Shaping a nanobody against bacterial spermidine synthase

The target is a bacterial spermidine synthase, or possibly one domain of it: MKKSFDHVLTESGFTILNFMEHFFQPQGYTAIWLLGESHFALHTFPEENKTYIELSSCNEQMYDLFIKLIKLPVLKES

The starting binder is a nanobody of 121 residues: QVQLVESGGALVQPGGSLRLSCAASGFSVWLFDMRWYRQAPGKEREWVAGIDAIFGGTSYEDSVEGRFTISRDDARNTVYLQMNSLKPEDTAVYYCAALGPIIRGIQYEYWGQGTQVTVSS

Predicted complex (target, then binder):
Amino acid sequence: MKKSFDHVLTESGFTILNFMEHFFQPQGYTAIWLLGESHFALHTFPEENKTYIELSSCNEQMYDLFIKLIKLPVLKES
Amino acid sequence: QVQLVESGGALVQPGGSLRLSCAASGFSVWLFDMRWYRQAPGKEREWVAGIDAIFGGTSYEDSVEGRFTISRDDARNTVYLQMNSLKPEDTAVYYCAALGPIIRGIQYEYWGQGTQVTVSS
């Protein structure tokens, strides 16, 4: 998991400065990558069958490349 | 561009086994909550099994637990449902569904067209 996101973040042009994670009891996981000018966060809620991701970025080109590299459908305009 | 294609549905005798496949394109299955649903004639669609995004935790509806196994092959971008000890009440159209991670308040949901499983003597 971490290795896959490390690769995609770096390939998108982000510089990874630090990484923090926590496994909750009885379940659930949170991870945060501190990036040069932003962060990437992952939150899982197995009890609700939901996964949240967040990538803050002032650079839309790097954001769009990240979204493409993880093979999510790209939304045009919010 | 997003597509889910189920296959493997067949006619089988009670006590038999089948493996269903759900081949995905346009997204990565390991990033999605992947689920199997089924719908029998005259009944509502019901959840059967799921495999969670990322860490792959599995869950099952009570009536299939111990008989069915969901699994994921990330290299083939495919999800499977191994169905053992099949019973006539397992007869249904089986659907694969994918629920994406939530980003900027949006979650994508995709469905396959289904594959027919019939269990009868």
């Amino acid at each position: 998991m971490k290795k896959s996101f490390d690769h995609v973040l770096t390939e998108s042009g982000f510089t990874i400065l630090n990484f923090m994670e926590h496994f909750f009891q009885p379940q659930g996981y949170t991870a945060i990558w501190l990036l040069g000018e932003s962060h990437f966060a992952l939150h899982t809620f197995p009890e609700e069958n939901k996964t949240y991701i967040e990538l803050s970025s002032c650079n839309e080109q790097m954001y769009d490349l990240f979204i493409k590299l993880i093979k999510l459908p790209v939304l045009k305009e919010s | 561009q997003v597509q889910l294609v189920e296959s493997g549905g067949a006619l089988v005798q009670p006590g038999g086994s089948l493996r269903l496949s759900c081949a995905a394109s346009g997204f990565s299955v390991w990033l999605f909550d992947m689920r199997w649903y089924r719908q029998a004639p005259g009944k509502e669609r019901e959840w059967v099994a799921g495999i969670d995004a990322i860490f792959g935790g599995t869950s099952y509806e009570d009536s299939v637990e111990g008989r069915f196994t969901i699994s994921r092959d990330d290299a083939r971008n495919t999800v499977y449902l191994q169905m053992n000890s099949l019973k006539p009440e397992d007869t249904a159209v089986y659907y694969c569904a994918a629920l994406g991670p939530i980003i900027r308040g949006i979650q994508y949901e995709y469905w396959g067209q289904g594959t027919q499983v019939t269990v009868s003597s």

Residues are numbered sequentially along each chain, with no antibody numbering scheme. The site spans target strands, helices and loops. The nanobody's CDR3 loop pairs with one strand, its Ile102 making backbone hydrogen bonds to target Thr51 and Ile53. In CDR1, Trp30, Leu31 and Phe32 cover a greasy patch that includes target Phe5, Ile70 and Leu72, while CDR2 reaches target Met1, Phe5 and Tyr29.

All structures and binding outcomes here are computed predictions, and none has been measured.

Q: Is the variant with Phe32Leu and Asp33Glu a tighter or looser binder than the starting design?

A: Looser, by prediction. Binder Phe32 rests against target Leu72, and binder Asp33 only grazes target Asn49, Lys50 and Thr51. The variant has no reliable modelled pose, and the effects of its two mutations cannot be separated. The starting design remains the current lead.

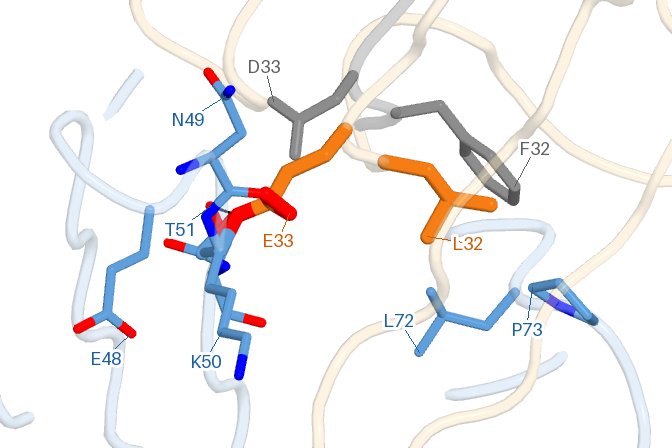
Phe32Leu and Asp33Glu near target Asn49, Lys50, Thr51 and Leu72, with old side chains gray, new ones orange and target residues blue. These views use one predicted model apiece and draw its polar contacts as dashes; a bond that most other predictions lack is treated as absent in the text.

Q: Is it true that Ser28Arg with Arg104Tyr changes predicted binding?

A: Yes, it weakens it. Binder Ser28 brushes target Ile70 and Lys71, while Arg104 in CDR3 leans on target Tyr63 and hydrogen bonds to it. Disturbing that bond may matter, but the variant cannot be placed with confidence, and either mutation could be responsible.

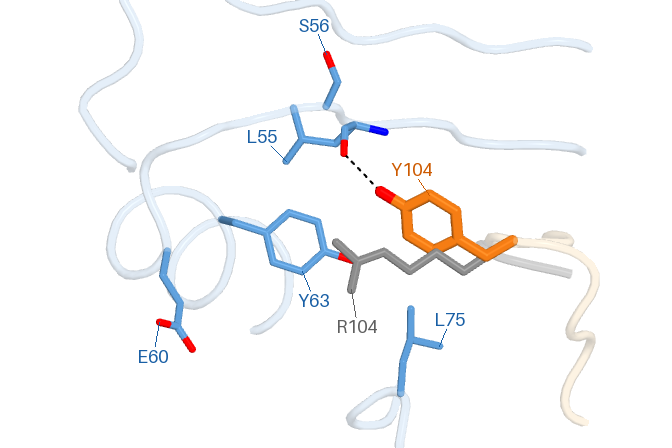
Arg104Tyr beside target Glu60, Tyr63 and Leu75.

Q: Does the Asp33His variant hold onto the target as well as before?

A: Yes, and it is predicted to hold better, so it becomes the current lead. Where aspartate hardly made contact, this CDR1 histidine sits against target Pro46, Asn49 and Lys50, hydrogen bonding to Thr51 and the Lys50 backbone. Its ring plausibly fills the space while suiting the polar surroundings. Binder Arg35 and Asp52 also gain contacts around target Pro46, although binder Pro101 and Arg104 give some up.

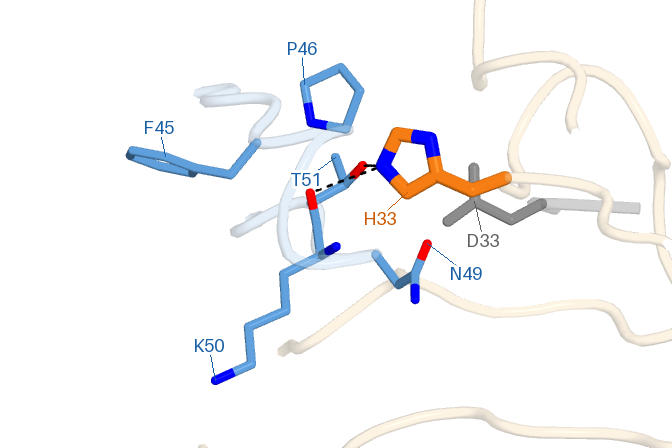
Asp33His among target Pro46, Asn49, Lys50 and Thr51.

Q: What happens to binding if we go with Phe27Pro?

A: Predicted binding gets weaker. Both residues only skim target Lys71, but binder Gly100 loses its backbone hydrogen bonds to target Asn49 and Thr51. Proline's constrained backbone may reshape CDR1 and unsettle CDR3 indirectly.

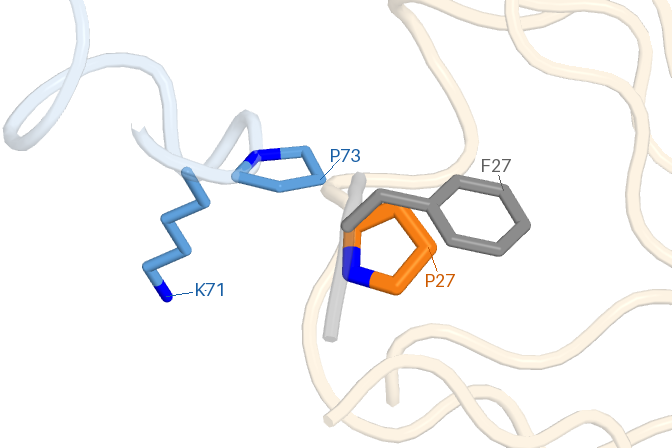
Phe27Pro near target Lys71 and Pro73.

Q: Relative to the current lead, is Ile103Phe tighter or looser?

A: Much looser in the prediction. Ile103 in CDR3 nestles against target Ile53 and Tyr63, and with phenylalanine no trustworthy pose emerges. The ring may be the wrong shape for a space that suits a compact, branched side chain.

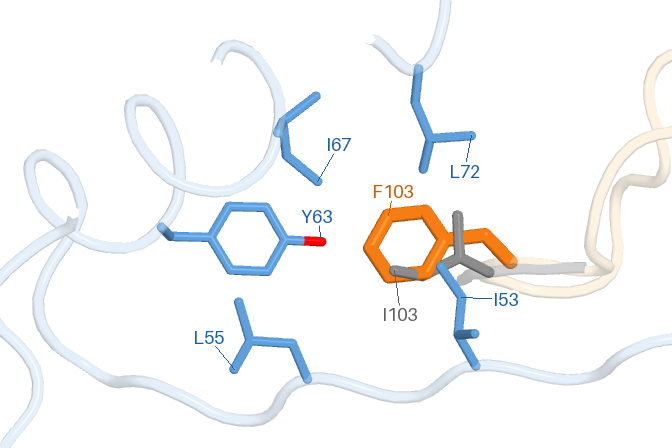
Ile103Phe with target Ile53, Tyr63 and Ile67.

Q: Would a colleague be right to expect different binding from Ser28Trp with Gln107Glu?

A: Yes, predicted binding is stronger, and both mutations join the current lead. In CDR1, Trp28 lies across target Ile70 and Lys71, where serine made a backbone hydrogen bond to Lys71. In CDR3, Glu107 turns a glancing contact with target Lys50 into a salt bridge. Added buried surface and charge pairing could each help, but neither is tested alone.

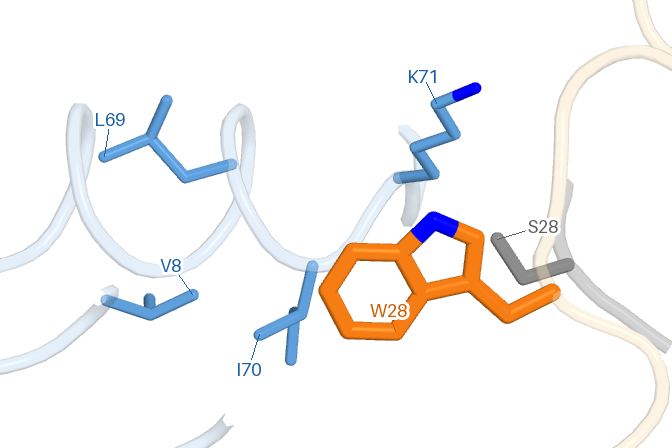
Ser28Trp next to target Leu69, Ile70 and Lys71.

Q: With Arg104Asn and Glu107Asp, does the nanobody hold on as well?

A: No, it is predicted to hold far less well. Binder Asp107 keeps the salt bridge to target Lys50. Binder Asn104 makes hydrogen bonds to target Ile53, Leu55 and Tyr63, but arginine's salt bridge to target Glu60 disappears, and binder Ile103 leaves target Tyr63 and Ile67. The new hydrogen bonds apparently fail to repay these losses, though the shorter Asp107 may also contribute.

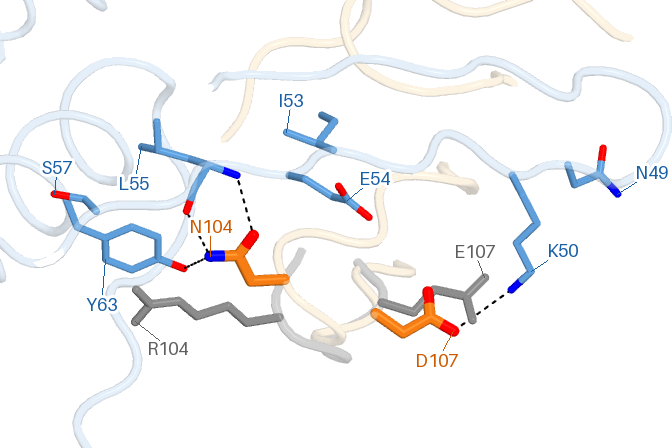
Arg104Asn and Glu107Asp with target Lys50, Ile53, Leu55 and Tyr63.

Q: What does Phe32Asn do to binding?

A: It weakens in the model. The small, polar asparagine finds no lasting partner where phenylalanine met target Leu72. Binder His33 and Arg35 also lose their hold on target Pro46, suggesting that the ring both covers a hydrophobic spot and steadies its CDR1 neighbours.

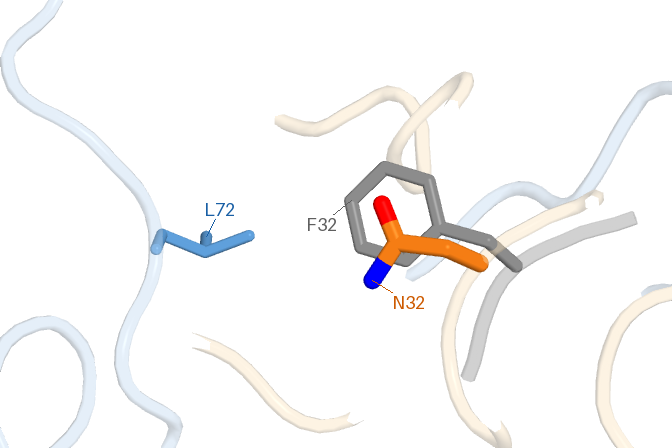
Phe32Asn opposite target Leu72.

Q: Is Phe27Tyr with Ile102Met tighter or looser than the current lead?

A: Looser, as computed. Binder Tyr27 makes fuller contact with target Lys71. Binder Met102, like isoleucine, lies against target Lys50 and Tyr52 and keeps the strand pairing. The contacts do not explain the decline.

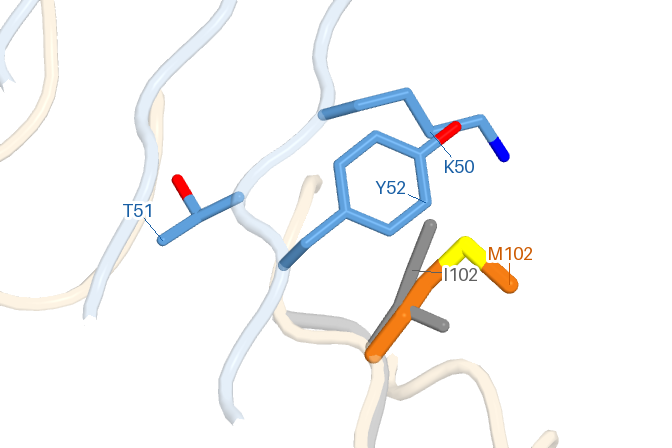
Ile102Met along target Lys50, Thr51 and Tyr52.

Q: Is it true that Ile103Leu binds differently from the current lead?

A: Yes, it is predicted to bind far more poorly. Leucine still touches target Ile53 and Ile67 but misses Tyr63, and binder Gly100 loses its backbone bond to target Thr51. Leucine and isoleucine are equal in size, so this result and the phenylalanine one both point to shape as the requirement.

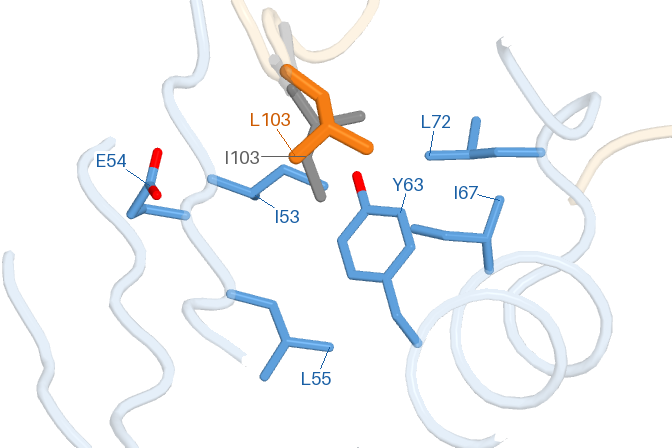
Ile103Leu among target Ile53, Tyr63 and Ile67.

Q: Does Gly100Ser grip the target as well as the current lead?

A: No, its modelled grip is weaker. Glycine's backbone hydrogen bond to target Thr51 gives way to a faint contact with target Leu72, and binder Trp28 and His33 shed some contacts despite gains elsewhere. CDR3 may need glycine's small size or flexibility to approach the strand.

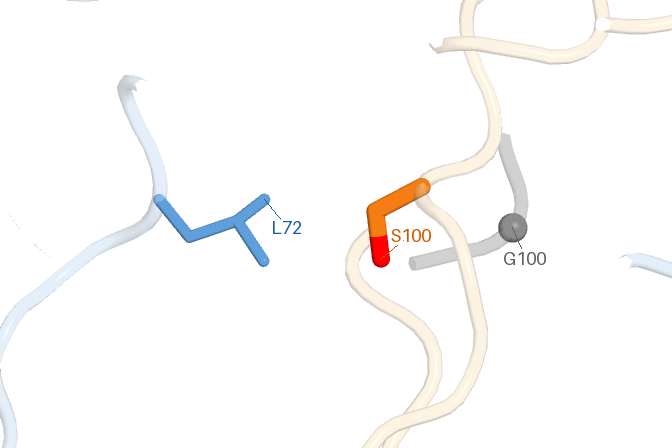
Gly100Ser near target Leu72, with the earlier binder overlaid on the new pose.

Q: What happens if we go with Trp30Leu?

A: Computed binding gets weaker. This CDR1 tryptophan covers target Ser4 and Phe5, whereas leucine keeps no consistent contact. It is probably too small to reach that helix.

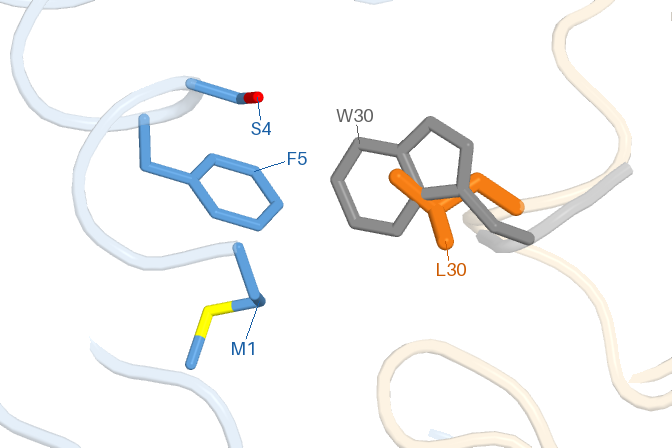
Trp30Leu facing target Met1, Ser4 and Phe5.

Q: Does Ile54Phe make a tighter or a looser binder?

A: Tighter, by prediction, and it joins the current lead. In CDR2, isoleucine touches target Met1 and Leu42. Phenylalanine keeps both and adds target Phe5, Thr44 and Thr51, apparently filling a largely hydrophobic hollow with room to spare.

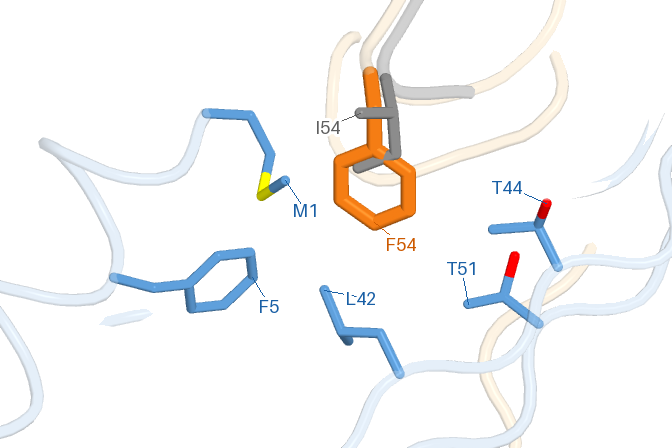
Ile54Phe among target Met1, Phe5, Leu42, Thr44 and Thr51.

Q: Would a colleague be right that His33Gly alters binding?

A: Yes, predicted binding is far poorer. Glycine merely brushes target Asn49, giving up histidine's packing and its hydrogen bonds to target Lys50 and Thr51. Binder Leu99 and Gly100 also lose target Asn49, which suggests that histidine organizes a wider network.

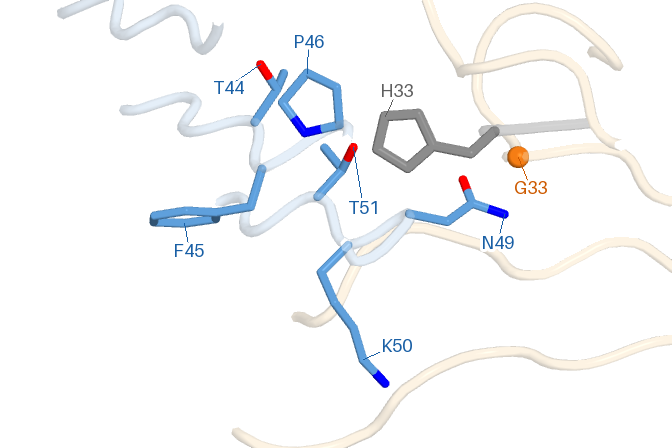
His33Gly beside target Pro46, Asn49, Lys50 and Thr51.

Q: Does the variant with Phe54Thr and Gly100Gln hold on as well as before?

A: No, it is expected to hold far less well. Binder Thr54 keeps only target Met1 from the ring's contacts. Binder Gln100 touches target Val74 but lacks glycine's backbone bonds to target Asn49 and Thr51. Both losses fit earlier variants, though their shares are unknown.

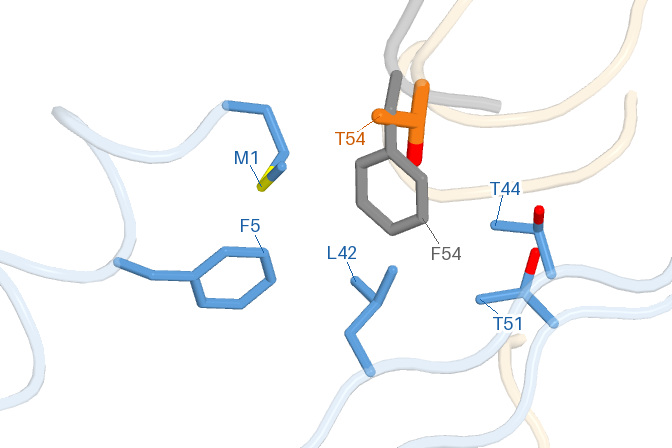
Phe54Thr with target Met1, Phe5, Leu42, Thr44 and Thr51.

Q: What becomes of binding with Tyr108Pro?

A: It falls sharply in the prediction. Tyr108 in CDR3 rests on target Leu72 and Pro73 and hydrogen bonds to the Pro73 backbone. Proline removes the aromatic ring and may distort the loop, but the variant's pose is too uncertain to tell.

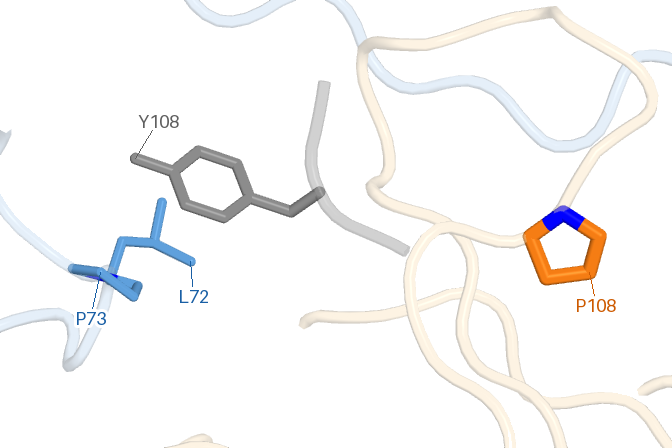
Tyr108Pro near target Leu72 and Pro73, with the variant overlaid on the earlier design's pose.

Q: Is Phe27Val tighter or looser than the current lead?

A: Neither. Predicted affinity is about the same, and the lead keeps Phe27. Both side chains only graze target Lys71, and binder Leu31 gains a contact with target Ile70. The ring seems dispensable, which fits a backbone explanation for the proline result.

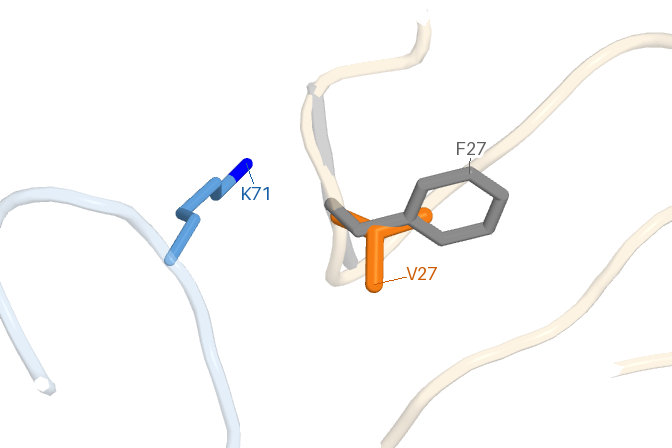
Phe27Val beside target Lys71.

The best design carries Ser28Trp, Asp33His, Ile54Phe and Gln107Glu. It has a confidently modelled interface and is predicted to bind far better than the start: QVQLVESGGALVQPGGSLRLSCAASGFWVWLFHMRWYRQAPGKEREWVAGIDAFFGGTSYEDSVEGRFTISRDDARNTVYLQMNSLKPEDTAVYYCAALGPIIRGIEYEYWGQGTQVTVSS

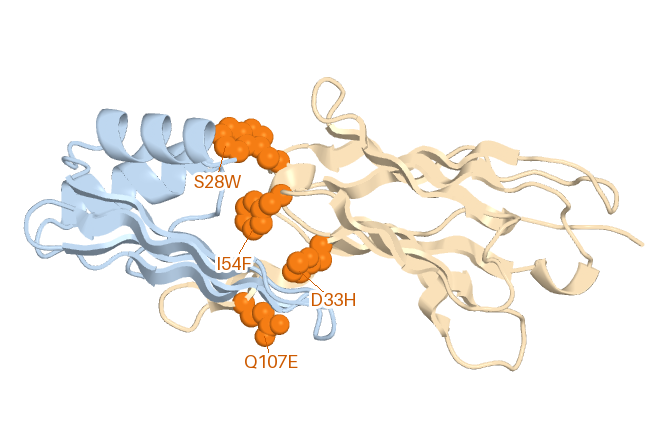
The final complex, with the target pale blue, the binder pale orange and side chains that differ from the start as orange spheres.

The predictions favor a CDR3 that pairs with the target strand around Thr51, using glycine at binder position 100 and the backbone of Ile102. They favor isoleucine at binder 103, against target Ile53, Tyr63 and Ile67, and tyrosine over proline at binder 108. Binder Arg104 and Glu107 complement target Glu60 and Lys50, although the evidence for them comes only from paired mutations.

In the other loops, the predictions favor rings. Binder His33 suits the polar patch around target Asn49, while binder Trp30, Phe32, Phe54 and possibly Trp28 supply broad hydrophobic cover. The changes to avoid are shrinking those rings, giving binder position 100 a side chain, reshaping 103, and putting proline at 27 or 108.